# Changing an antibody against aminoglycoside phosphotransferase, step by step

The target is a bacterial aminoglycoside phosphotransferase.

Target sequence: MNLGEPMAKGNTAEIYLYDNKIVKLFKEYLPGTESMNEAKKQKYAYSCGLPVPNVFEVTKIHDRQAIIMEYVKGVS

Starting antibody Fv, numbered sequentially along each chain: VH: EVQLVESGGGLVQPGGSLRLSCAASGFTFSNSYIHWVRQSPGKGLEWVARIFPEPSFIRYADSVKGRFTISADTSKNTAYLQMNSLRAEDTAIYYCSRPEYSRGRDLDYWGQGTLVTVSS VL: DIQMTQSPILLSASVGDRVTITCRASQDIFFELAWYQQRTNGSPRLLIYSANKLHSGVPSRFSGSRSGTDFTLTISSLQPEDIADYYCQQDDLTSYTFGAGTKVEIK

The predicted pose of the binder on its target:
């Protein structure tokens, strides 16, 4: 999977737009459970009606933790 | 309305193969998981596999890895389960199921199922 | 590798009784548990998602709760139409695992 250039970078993760979905790619130094824990909390928040993206998948891309989630376009 | 219709079940000998189909309508196929879940007498429900069509993300239950292949054809709004090296313990009613997009990952919609019998 | 231990296997109760069904996860799954009902000759029906959220169209006599790795489905007043098999299901975002099921019948 070739993600191209990130649309955002932070200390803990990089954000990519890929095939109309968001890929959050976690930095290697983070604990191996980081993406799963974050995704579970986000999934729960989504189910409660909070304005967060829906979580589609938790996976690894080139041995780095990743979350695949909904691309929420601007309100139109 | 959301509809899921399974087909392709039947009687097959151990070691044989079958291909199940799940025809979907009433939703945007590429933005939803499709799952296969089977139910056998005495064992209840067992999740088998899931696919998210685009980009393609696939997961299998350990009991079927290497023998079953899930796939999707977005032009036909159809998911498939190719079952190879079938065993007696694969005998079950096979359901396809999908979550409501807004709710994420819970299995909101279920087909009526198709029966697979593996017997010599 | 998460196991869901569901109990009881068989539950006999009278109409109007409060009944409870439990599932225990082998490790912490937060709130990632759903409950399904399956009537004879029917497909499964989602009742509860995220451990304690009532699915649309499900009667309010159904409720779910969590205490650590222990999850409970409660029917506050059992009705004849609640005769069914009930399954818990975890979604740990890698795989789904169902409990073995609970058959509920009227005694």
């Amino acid at each position: 999977m070739n993600l191209g250039e990130p649309m955002a970078k932070g200390n803990t993760a990089e954000i990519y737009l890929y095939d109309n979905k968001i890929v959050k790619l976690f930095k290697e130094y983070l604990p191996g459970t980081e993406s799963m824990n974050e995704a579970k909390k986000q999934k729960y928040a989504y189910s409660c009606g909070l304005p967060v993206p829906n979580v589609f998948e938790v996976t690894k891309i080139h041995d780095r933790q990743a979350i695949i989630m909904e691309y929420v376009k601007g309100v139109s | 309305e959301v509809q899921l219709v399974e087909s392709g079940g039947g009687l097959v000998q151990p070691g044989g193969s079958l291909r199940l189909s799940c025809a979907a309508s009433g939703f945007t196929f590429s933005n939803s998981y499709i799952h296969w879940v089977r139910q056998s007498p005495g064992k209840g429900l067992e999740w088998v596999a899931r696919i998210f069509p685009e980009p393609s993300f696939i997961r299998y239950a350990d009991s079927v890895k290497g023998r079953f292949t899930i796939s999707a054809d977005t032009s036909k709004n159809t998911a498939y389960l190719q079952m190879n090296s079938l065993r007696a313990e694969d005998t079950a009613i096979y359901y396809c199921s999908r979550p409501e997009y807004s709710r994420g990952r819970d299995l909101d919609y279920w087909g009526q199922g198709t029966l697979v019998t593996v017997s010599s | 590798d998460i196991q869901m231990t569901q109990s009881p296997i068989l539950l006999s109760a009278s109409v109007g009784d409060r009944v409870t069904i439990t599932c225990r996860a082998s490790q912490d799954i937060f709130f990632e548990l759903a409950w399904y009902q399956q009537r004879t000759n029917g497909s499964p029906r989602l009742l509860i998602y995220s451990a304690n959220k009532l699915h649309s169209g499900v009667p309010s006599r159904f409720s779910g709760s969590r205490s650590g790795t222990d999850f409970t489905l409660t029917i506050s007043s059992l009705q004849p139409e609640d005769i069914a098999d009930y399954y818990c299901q975890q979604d740990d975002l890698t795989s789904y695992t169902f409990g073995a099921g609970t058959k509920v019948e009227i005694k």

All structures and effects on binding here are computational predictions, not measurements.

## Step 1: Light-chain Glu32 to Phe

Changing light-chain Glu32 to Phe, in CDR-L1, leaves computed binding about the same. Glu32 forms a salt bridge with target Lys43, whereas Phe lies against Lys43 and Lys40. The added packing may offset the lost charge pair. The starting design remains the running best.

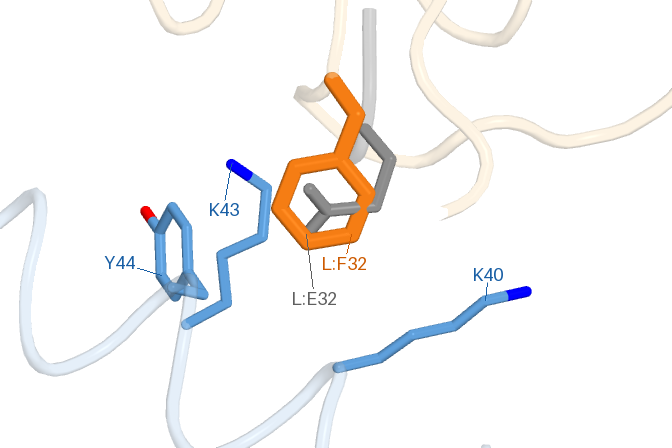
Light-chain Glu32 (gray) to Phe (orange), with target Lys40, Lys43 and Tyr44 in blue. Only one of the repeated predictions is pictured each time, with dashes for its possible hydrogen bonds; only those that persist from model to model count as bonds in the text.

## Step 2: Heavy-chain Arg103 to Asp, light-chain Tyr49 to Asn

With heavy-chain Arg103 to Asp and light-chain Tyr49 to Asn, computed binding goes down. Arg103, in CDR-H3, only grazes target Tyr46, and the framework residue Tyr49 has no consistent contact. The variant cannot be placed reliably on the target, which these sparse contacts do not explain. Both changes are dropped.

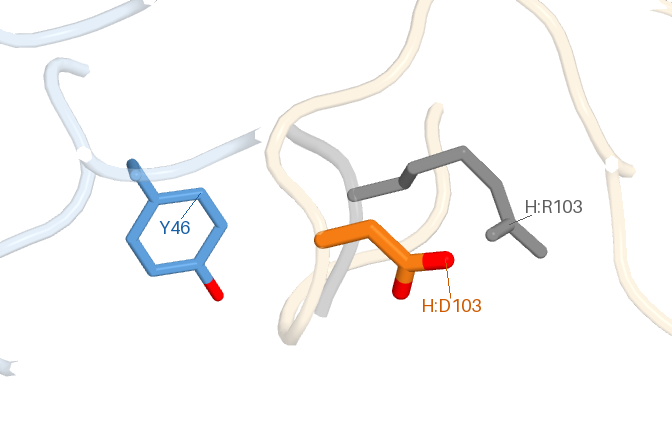
Heavy-chain Arg103 to Asp, beside target Tyr46.

## Step 3: Heavy-chain Asn31 to Ser

Heavy-chain Asn31 to Ser, in CDR-H1, keeps computed binding roughly level. A faint contact with target Lys21 becomes a backbone hydrogen bond, without evident benefit, so Asn31 stays.

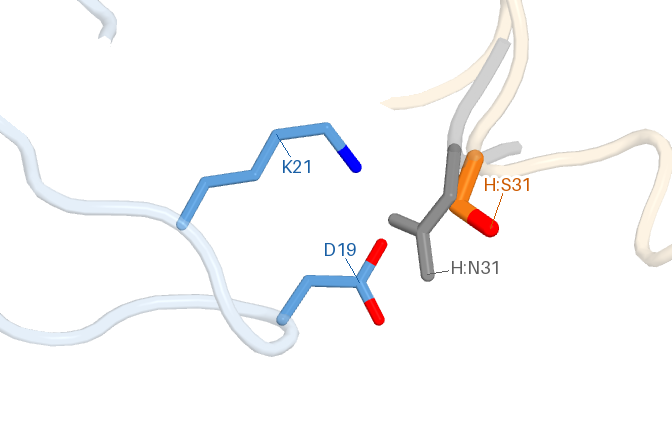
Heavy-chain Asn31 to Ser near target Asp19 and Lys21, with the old binder overlaid on the new pose.

## Step 4: Heavy-chain Phe57 to Thr, light-chain Thr94 to Val

Pairing heavy-chain Phe57 to Thr with light-chain Thr94 to Val sends computed binding up, giving a new running best. In CDR-H2, Phe57 rests against target Met1, Glu57 and Ile68. The smaller, polar Thr still meets Glu57, and it packs against and hydrogen-bonds to target Thr59.

Nearby, heavy-chain Phe52 and Pro55 take over the contact with Ile68, and heavy-chain Glu54 gains a hydrogen bond to target Tyr18. Heavy-chain Arg59 loses its salt bridge to Glu57. Light-chain position 94, in CDR-L3, only brushes target Met36 either way, but neither change is tested alone.

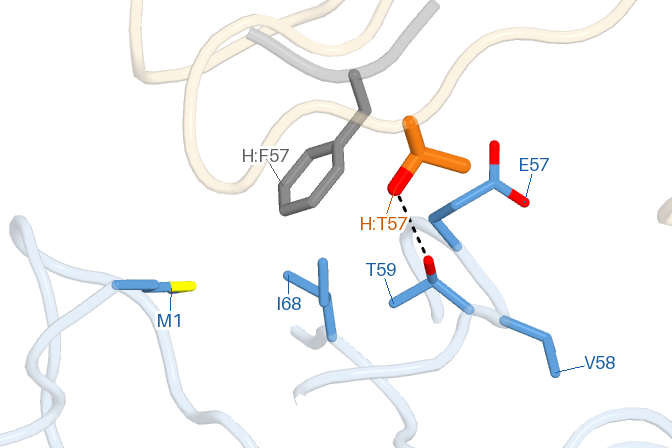
Heavy-chain Phe57 to Thr, with target Met1, Glu57, Thr59 and Ile68.

## Step 5: Light-chain Glu32 to Ala

When light-chain Glu32 changes to Ala, computed binding goes up, and Ala joins the running best. The position gives up its salt bridge with target Lys43 and sits against the helix residue Tyr44. Heavy-chain Arg59 regains its salt bridge to target Glu57, heavy-chain Arg105 shifts its packing from target Lys43 to Phe56, and light-chain Leu93 reaches target Val55.

Phe also removed the charge, on the starting design, and brought no gain. Small size may therefore be what lets the surrounding loops settle.

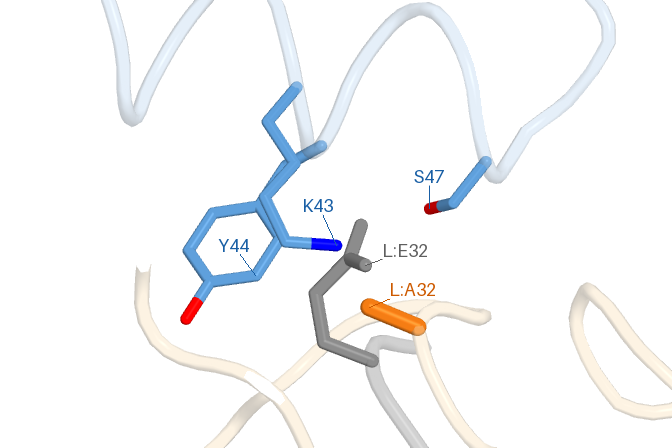
Light-chain Glu32 to Ala, with target Lys43, Tyr44 and Ser47.

## Step 6: Light-chain Leu93 to Tyr

Light-chain Leu93 to Tyr drives computed binding sharply down. Leu93, in CDR-L3, nestles among target Met36, Ala39, Lys40, Lys43 and Val55, while the Tyr variant has no dependable bound arrangement. A long, rigid ring with a polar tip probably does not fit there. Leu is kept.

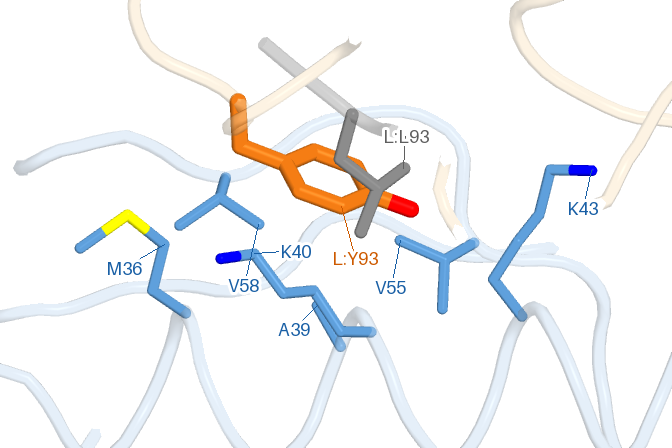
Light-chain Leu93 to Tyr, among target Met36, Ala39, Lys40, Lys43 and Val55.

## Step 7: Light-chain Asp91 to Asn

After light-chain Asp91 to Asn, also in CDR-L3, computed binding goes far down. Asp91 holds target Lys43 through a salt bridge, packing and a backbone hydrogen bond. Asn has nearly the same shape, yet the antibody's placement becomes uncertain, suggesting that the negative charge matters. Asp stays.

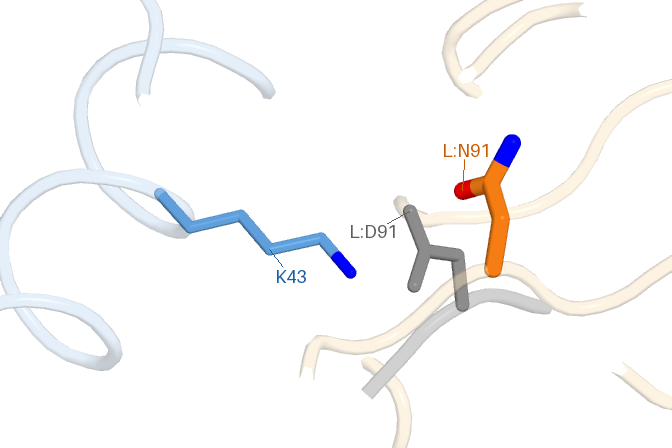
Light-chain Asp91 to Asn, beside target Lys43.

## Step 8: Heavy-chain Arg103 to Asp

Made on its own, heavy-chain Arg103 to Asp takes computed binding steeply down and is discarded. In the running best, Arg103 makes a backbone hydrogen bond to target Asn54; with Asp, no convincing complex emerges. A backbone contact does not explain this side-chain preference, though reversing the charge might disturb CDR-H3.

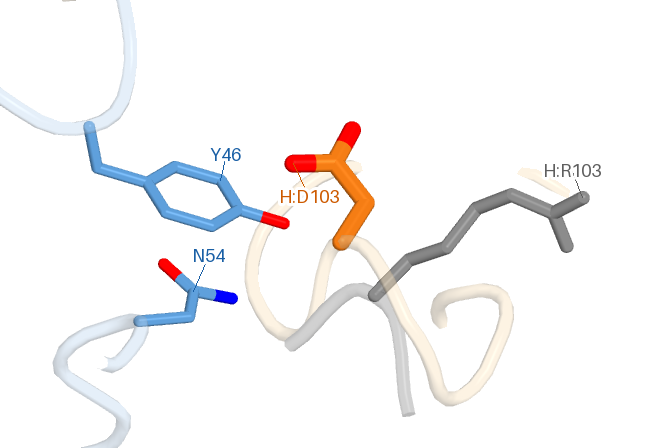
Heavy-chain Arg103 to Asp, with target Tyr46 and Asn54.

## Step 9: Heavy-chain Tyr33 to Met, light-chain Asp92 to Gln

Heavy-chain Tyr33 to Met comes with light-chain Asp92 to Gln, and computed binding goes down by a wide margin. Tyr33, in CDR-H1, packs against and hydrogen-bonds to target Phe56 and Glu57, while Asp92, in CDR-L3, just skims target Lys40. Met lacks Tyr's ring and hydroxyl, but either change could be why the variant has no clear placement. Neither is kept.

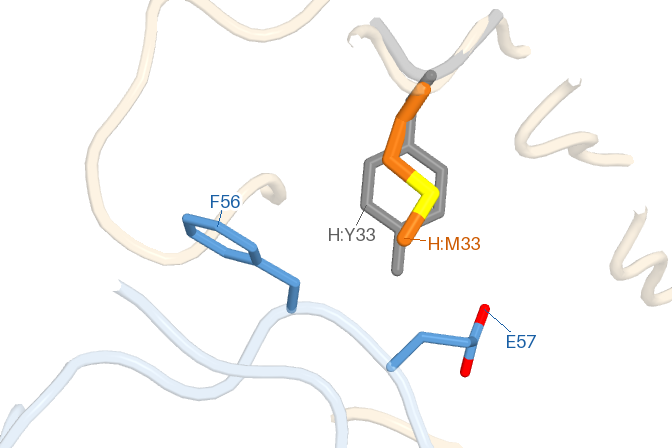
Heavy-chain Tyr33 to Met, overlaid on the earlier pose, with target Phe56 and Glu57.

## Step 10: Heavy-chain Gly104 to Ile

Changing heavy-chain Gly104 to Ile pushes computed binding a long way down. Gly104, in CDR-H3, lightly touches target Asn54 and Phe56, and the Ile variant's pose is unreliable. The loop may lack room for a branched side chain, or may need glycine's backbone flexibility. Gly remains.

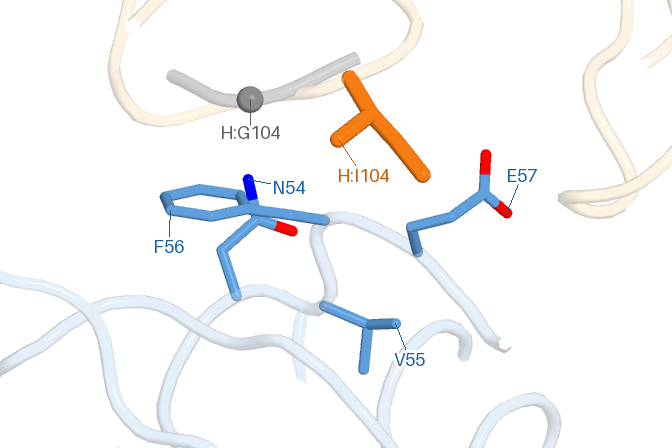
Heavy-chain Gly104 to Ile, overlaid on the earlier pose, with target Asn54 through Glu57.

## Step 11: Light-chain Ser50 to Val

With light-chain Ser50 to Val, in CDR-L2, computed binding goes up. Ser hardly reaches target Ser47, whereas Val packs against it, plausibly filling a small gap beside the helix. This becomes the running best.

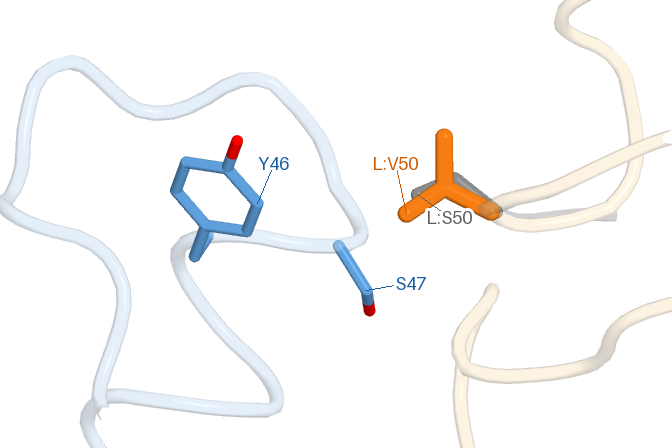
Light-chain Ser50 to Val, with target Tyr46 and Ser47.

## Step 12: Light-chain Phe30 to Trp and Phe31 to His

Together, light-chain Phe30 to Trp and Phe31 to His bring computed binding far down. These CDR-L1 rings cover target Tyr44, Ser47 and Cys48, and Phe31 adds a backbone hydrogen bond to Ser47. The variant yields no trustworthy complex, perhaps because Trp is too bulky, His too polar, or both. The phenylalanines stay.

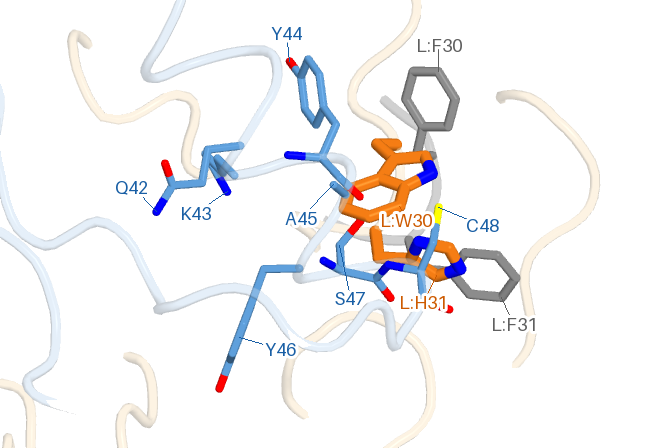
Light-chain Phe30 to Trp and Phe31 to His, overlaid on the earlier pose, along target Gln42 through Cys48.

## Step 13: Heavy-chain Phe52 to Ser and Pro55 to Trp

Heavy-chain Phe52 to Ser and Pro55 to Trp, both in CDR-H2, move computed binding up and enter the running best. Pro55 contacts target Met1, Ile61 and Ile68; Trp keeps these and extends across Tyr18, Lys21 and Val23. Position 52 lets go of Lys21 and only brushes target Glu57.

Heavy-chain Asn31 and Glu54 gain contacts with target Asp19, while losses include the salt bridge from heavy-chain Arg59. A broad ring seems to suit this largely hydrophobic patch, although the two changes cannot be credited separately.

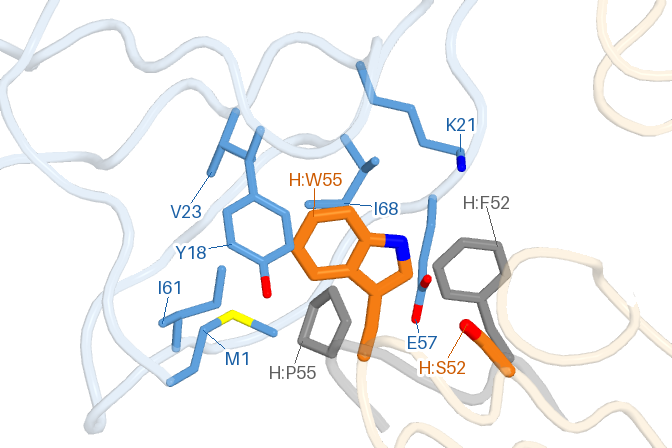
Heavy-chain Pro55 to Trp and Phe52 to Ser, with target Met1, Tyr18, Lys21, Val23, Glu57, Ile61 and Ile68.

## Step 14: Heavy-chain Tyr33 to Ser and Ser52 to Phe, light-chain Val50 to Ser

Heavy-chain Tyr33 to Ser arrives with two reversions, heavy-chain Ser52 to Phe and light-chain Val50 to Ser, and computed binding goes up. All three pass into the running best.

Ser33 loses Tyr's contacts with target Phe56 and Glu57, while the restored Phe52 lies against Glu57. Light-chain Ser50 gives up Val's packing against target Tyr46 and Ser47. Backbone hydrogen bonds appear from heavy-chain Trp55 to target Thr59 and from heavy-chain Tyr101 to target Asn54, while heavy-chain Asn31 loses its bond to Asp19. Shrinking position 33 may make room for Phe52, but only the combination is tested.

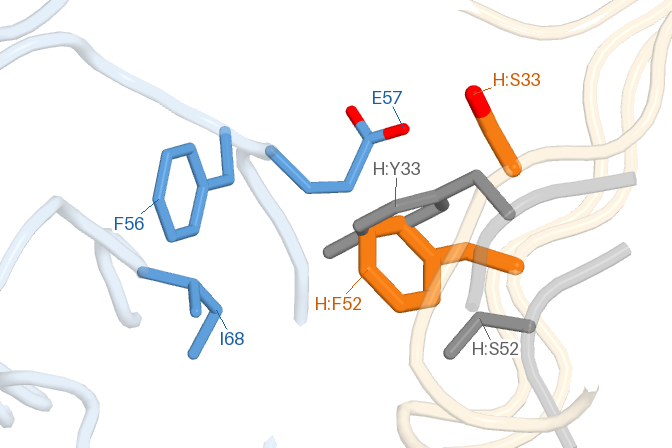
Heavy-chain Tyr33 to Ser and Ser52 to Phe, with target Phe56, Glu57 and Ile68.

## Step 15: Heavy-chain Arg59 to Gly, light-chain Phe31 to Ile

Combining heavy-chain Arg59 to Gly with light-chain Phe31 to Ile sends computed binding steeply down. Gly loses Arg's hydrogen bond to the backbone of target Val58. Ile still touches target Ser47 but loses the backbone hydrogen bond there and the contact with Cys48. Despite some new contacts elsewhere, the salt bridge from heavy-chain Glu54 to target Lys21 also disappears. Either change could be responsible, and both are dropped.

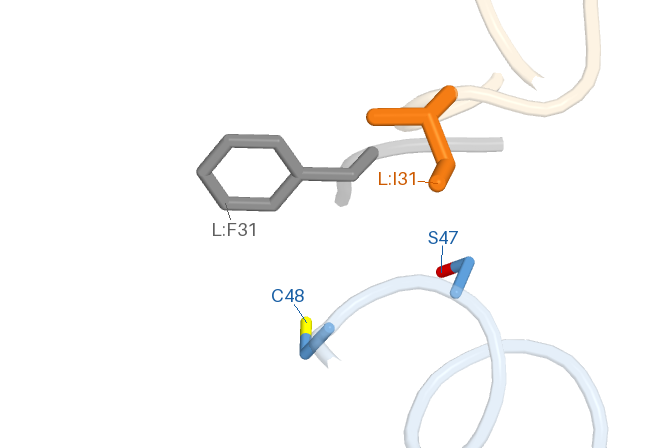
Light-chain Phe31 to Ile, with target Ser47 and Cys48.

## Step 16: Heavy-chain Tyr101 to Phe, light-chain Ala32 to Lys

With heavy-chain Tyr101 to Phe and light-chain Ala32 to Lys, computed binding goes down heavily, and the running best stands. Tyr101, in CDR-H3, contacts target Asn54 and Phe56, and Ala32 meets target Tyr44 and Ser47. The variant has no reliable pose. A long, positive Lys could crowd the helix or repel target Lys43, though the lost Tyr hydroxyl may also matter.

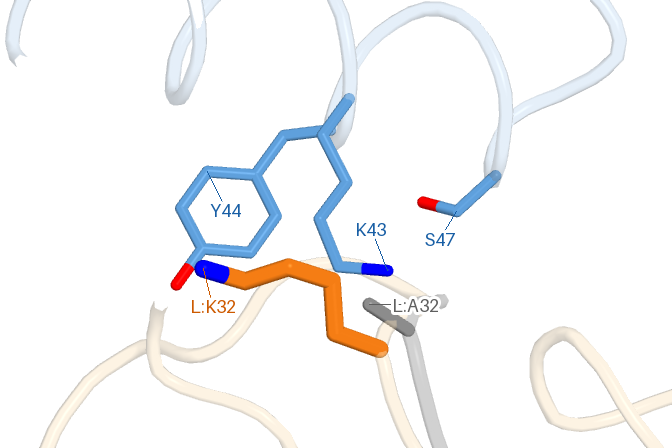
Light-chain Ala32 to Lys, overlaid on the earlier pose, with target Lys43, Tyr44 and Ser47.

## What this target wants from a binder

The best design overall comes from step 14, with computed binding far above the start. It carries heavy-chain Tyr33 to Ser, Pro55 to Trp and Phe57 to Thr, plus light-chain Glu32 to Ala and Thr94 to Val.

Final sequence: VH: EVQLVESGGGLVQPGGSLRLSCAASGFTFSNSSIHWVRQSPGKGLEWVARIFPEWSTIRYADSVKGRFTISADTSKNTAYLQMNSLRAEDTAIYYCSRPEYSRGRDLDYWGQGTLVTVSS VL: DIQMTQSPILLSASVGDRVTITCRASQDIFFALAWYQQRTNGSPRLLIYSANKLHSGVPSRFSGSRSGTDFTLTISSLQPEDIADYYCQQDDLVSYTFGAGTKVEIK

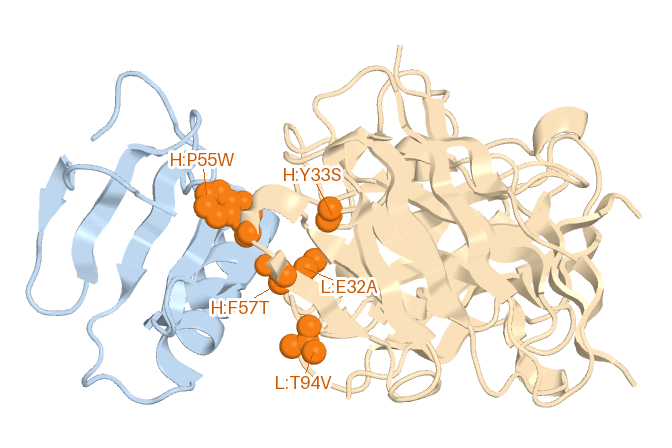
The final complex, with the target pale blue, the binder pale orange and side chains that differ from the start as orange spheres.

Along the target's helix, the predictions favor a negative light-chain Asp91 against target Lys43, an aliphatic light-chain Leu93 beside target Met36 and Val55, and a small light-chain Ala32 against target Tyr44. Light-chain Phe30 and Phe31 cover the helix end, though their replacements are tested only in pairs of changes.

On the target's strands, the favored combination puts a large aromatic, heavy-chain Trp55, over the patch around target Ile61 and Ile68, and a small polar heavy-chain Thr57 at target Thr59. Heavy-chain Arg50 and Arg105 pair with target Glu57, heavy-chain Arg59 bonds to the strand's backbone, and heavy-chain Tyr101 rests against target Phe56.

The predictions argue against neutralizing light-chain Asp91, enlarging light-chain Leu93 to Tyr, making heavy-chain Arg103 acidic, or putting bulky Ile in place of heavy-chain Gly104. Those last two residues touch the target only modestly, yet replacing either brings computed binding sharply down.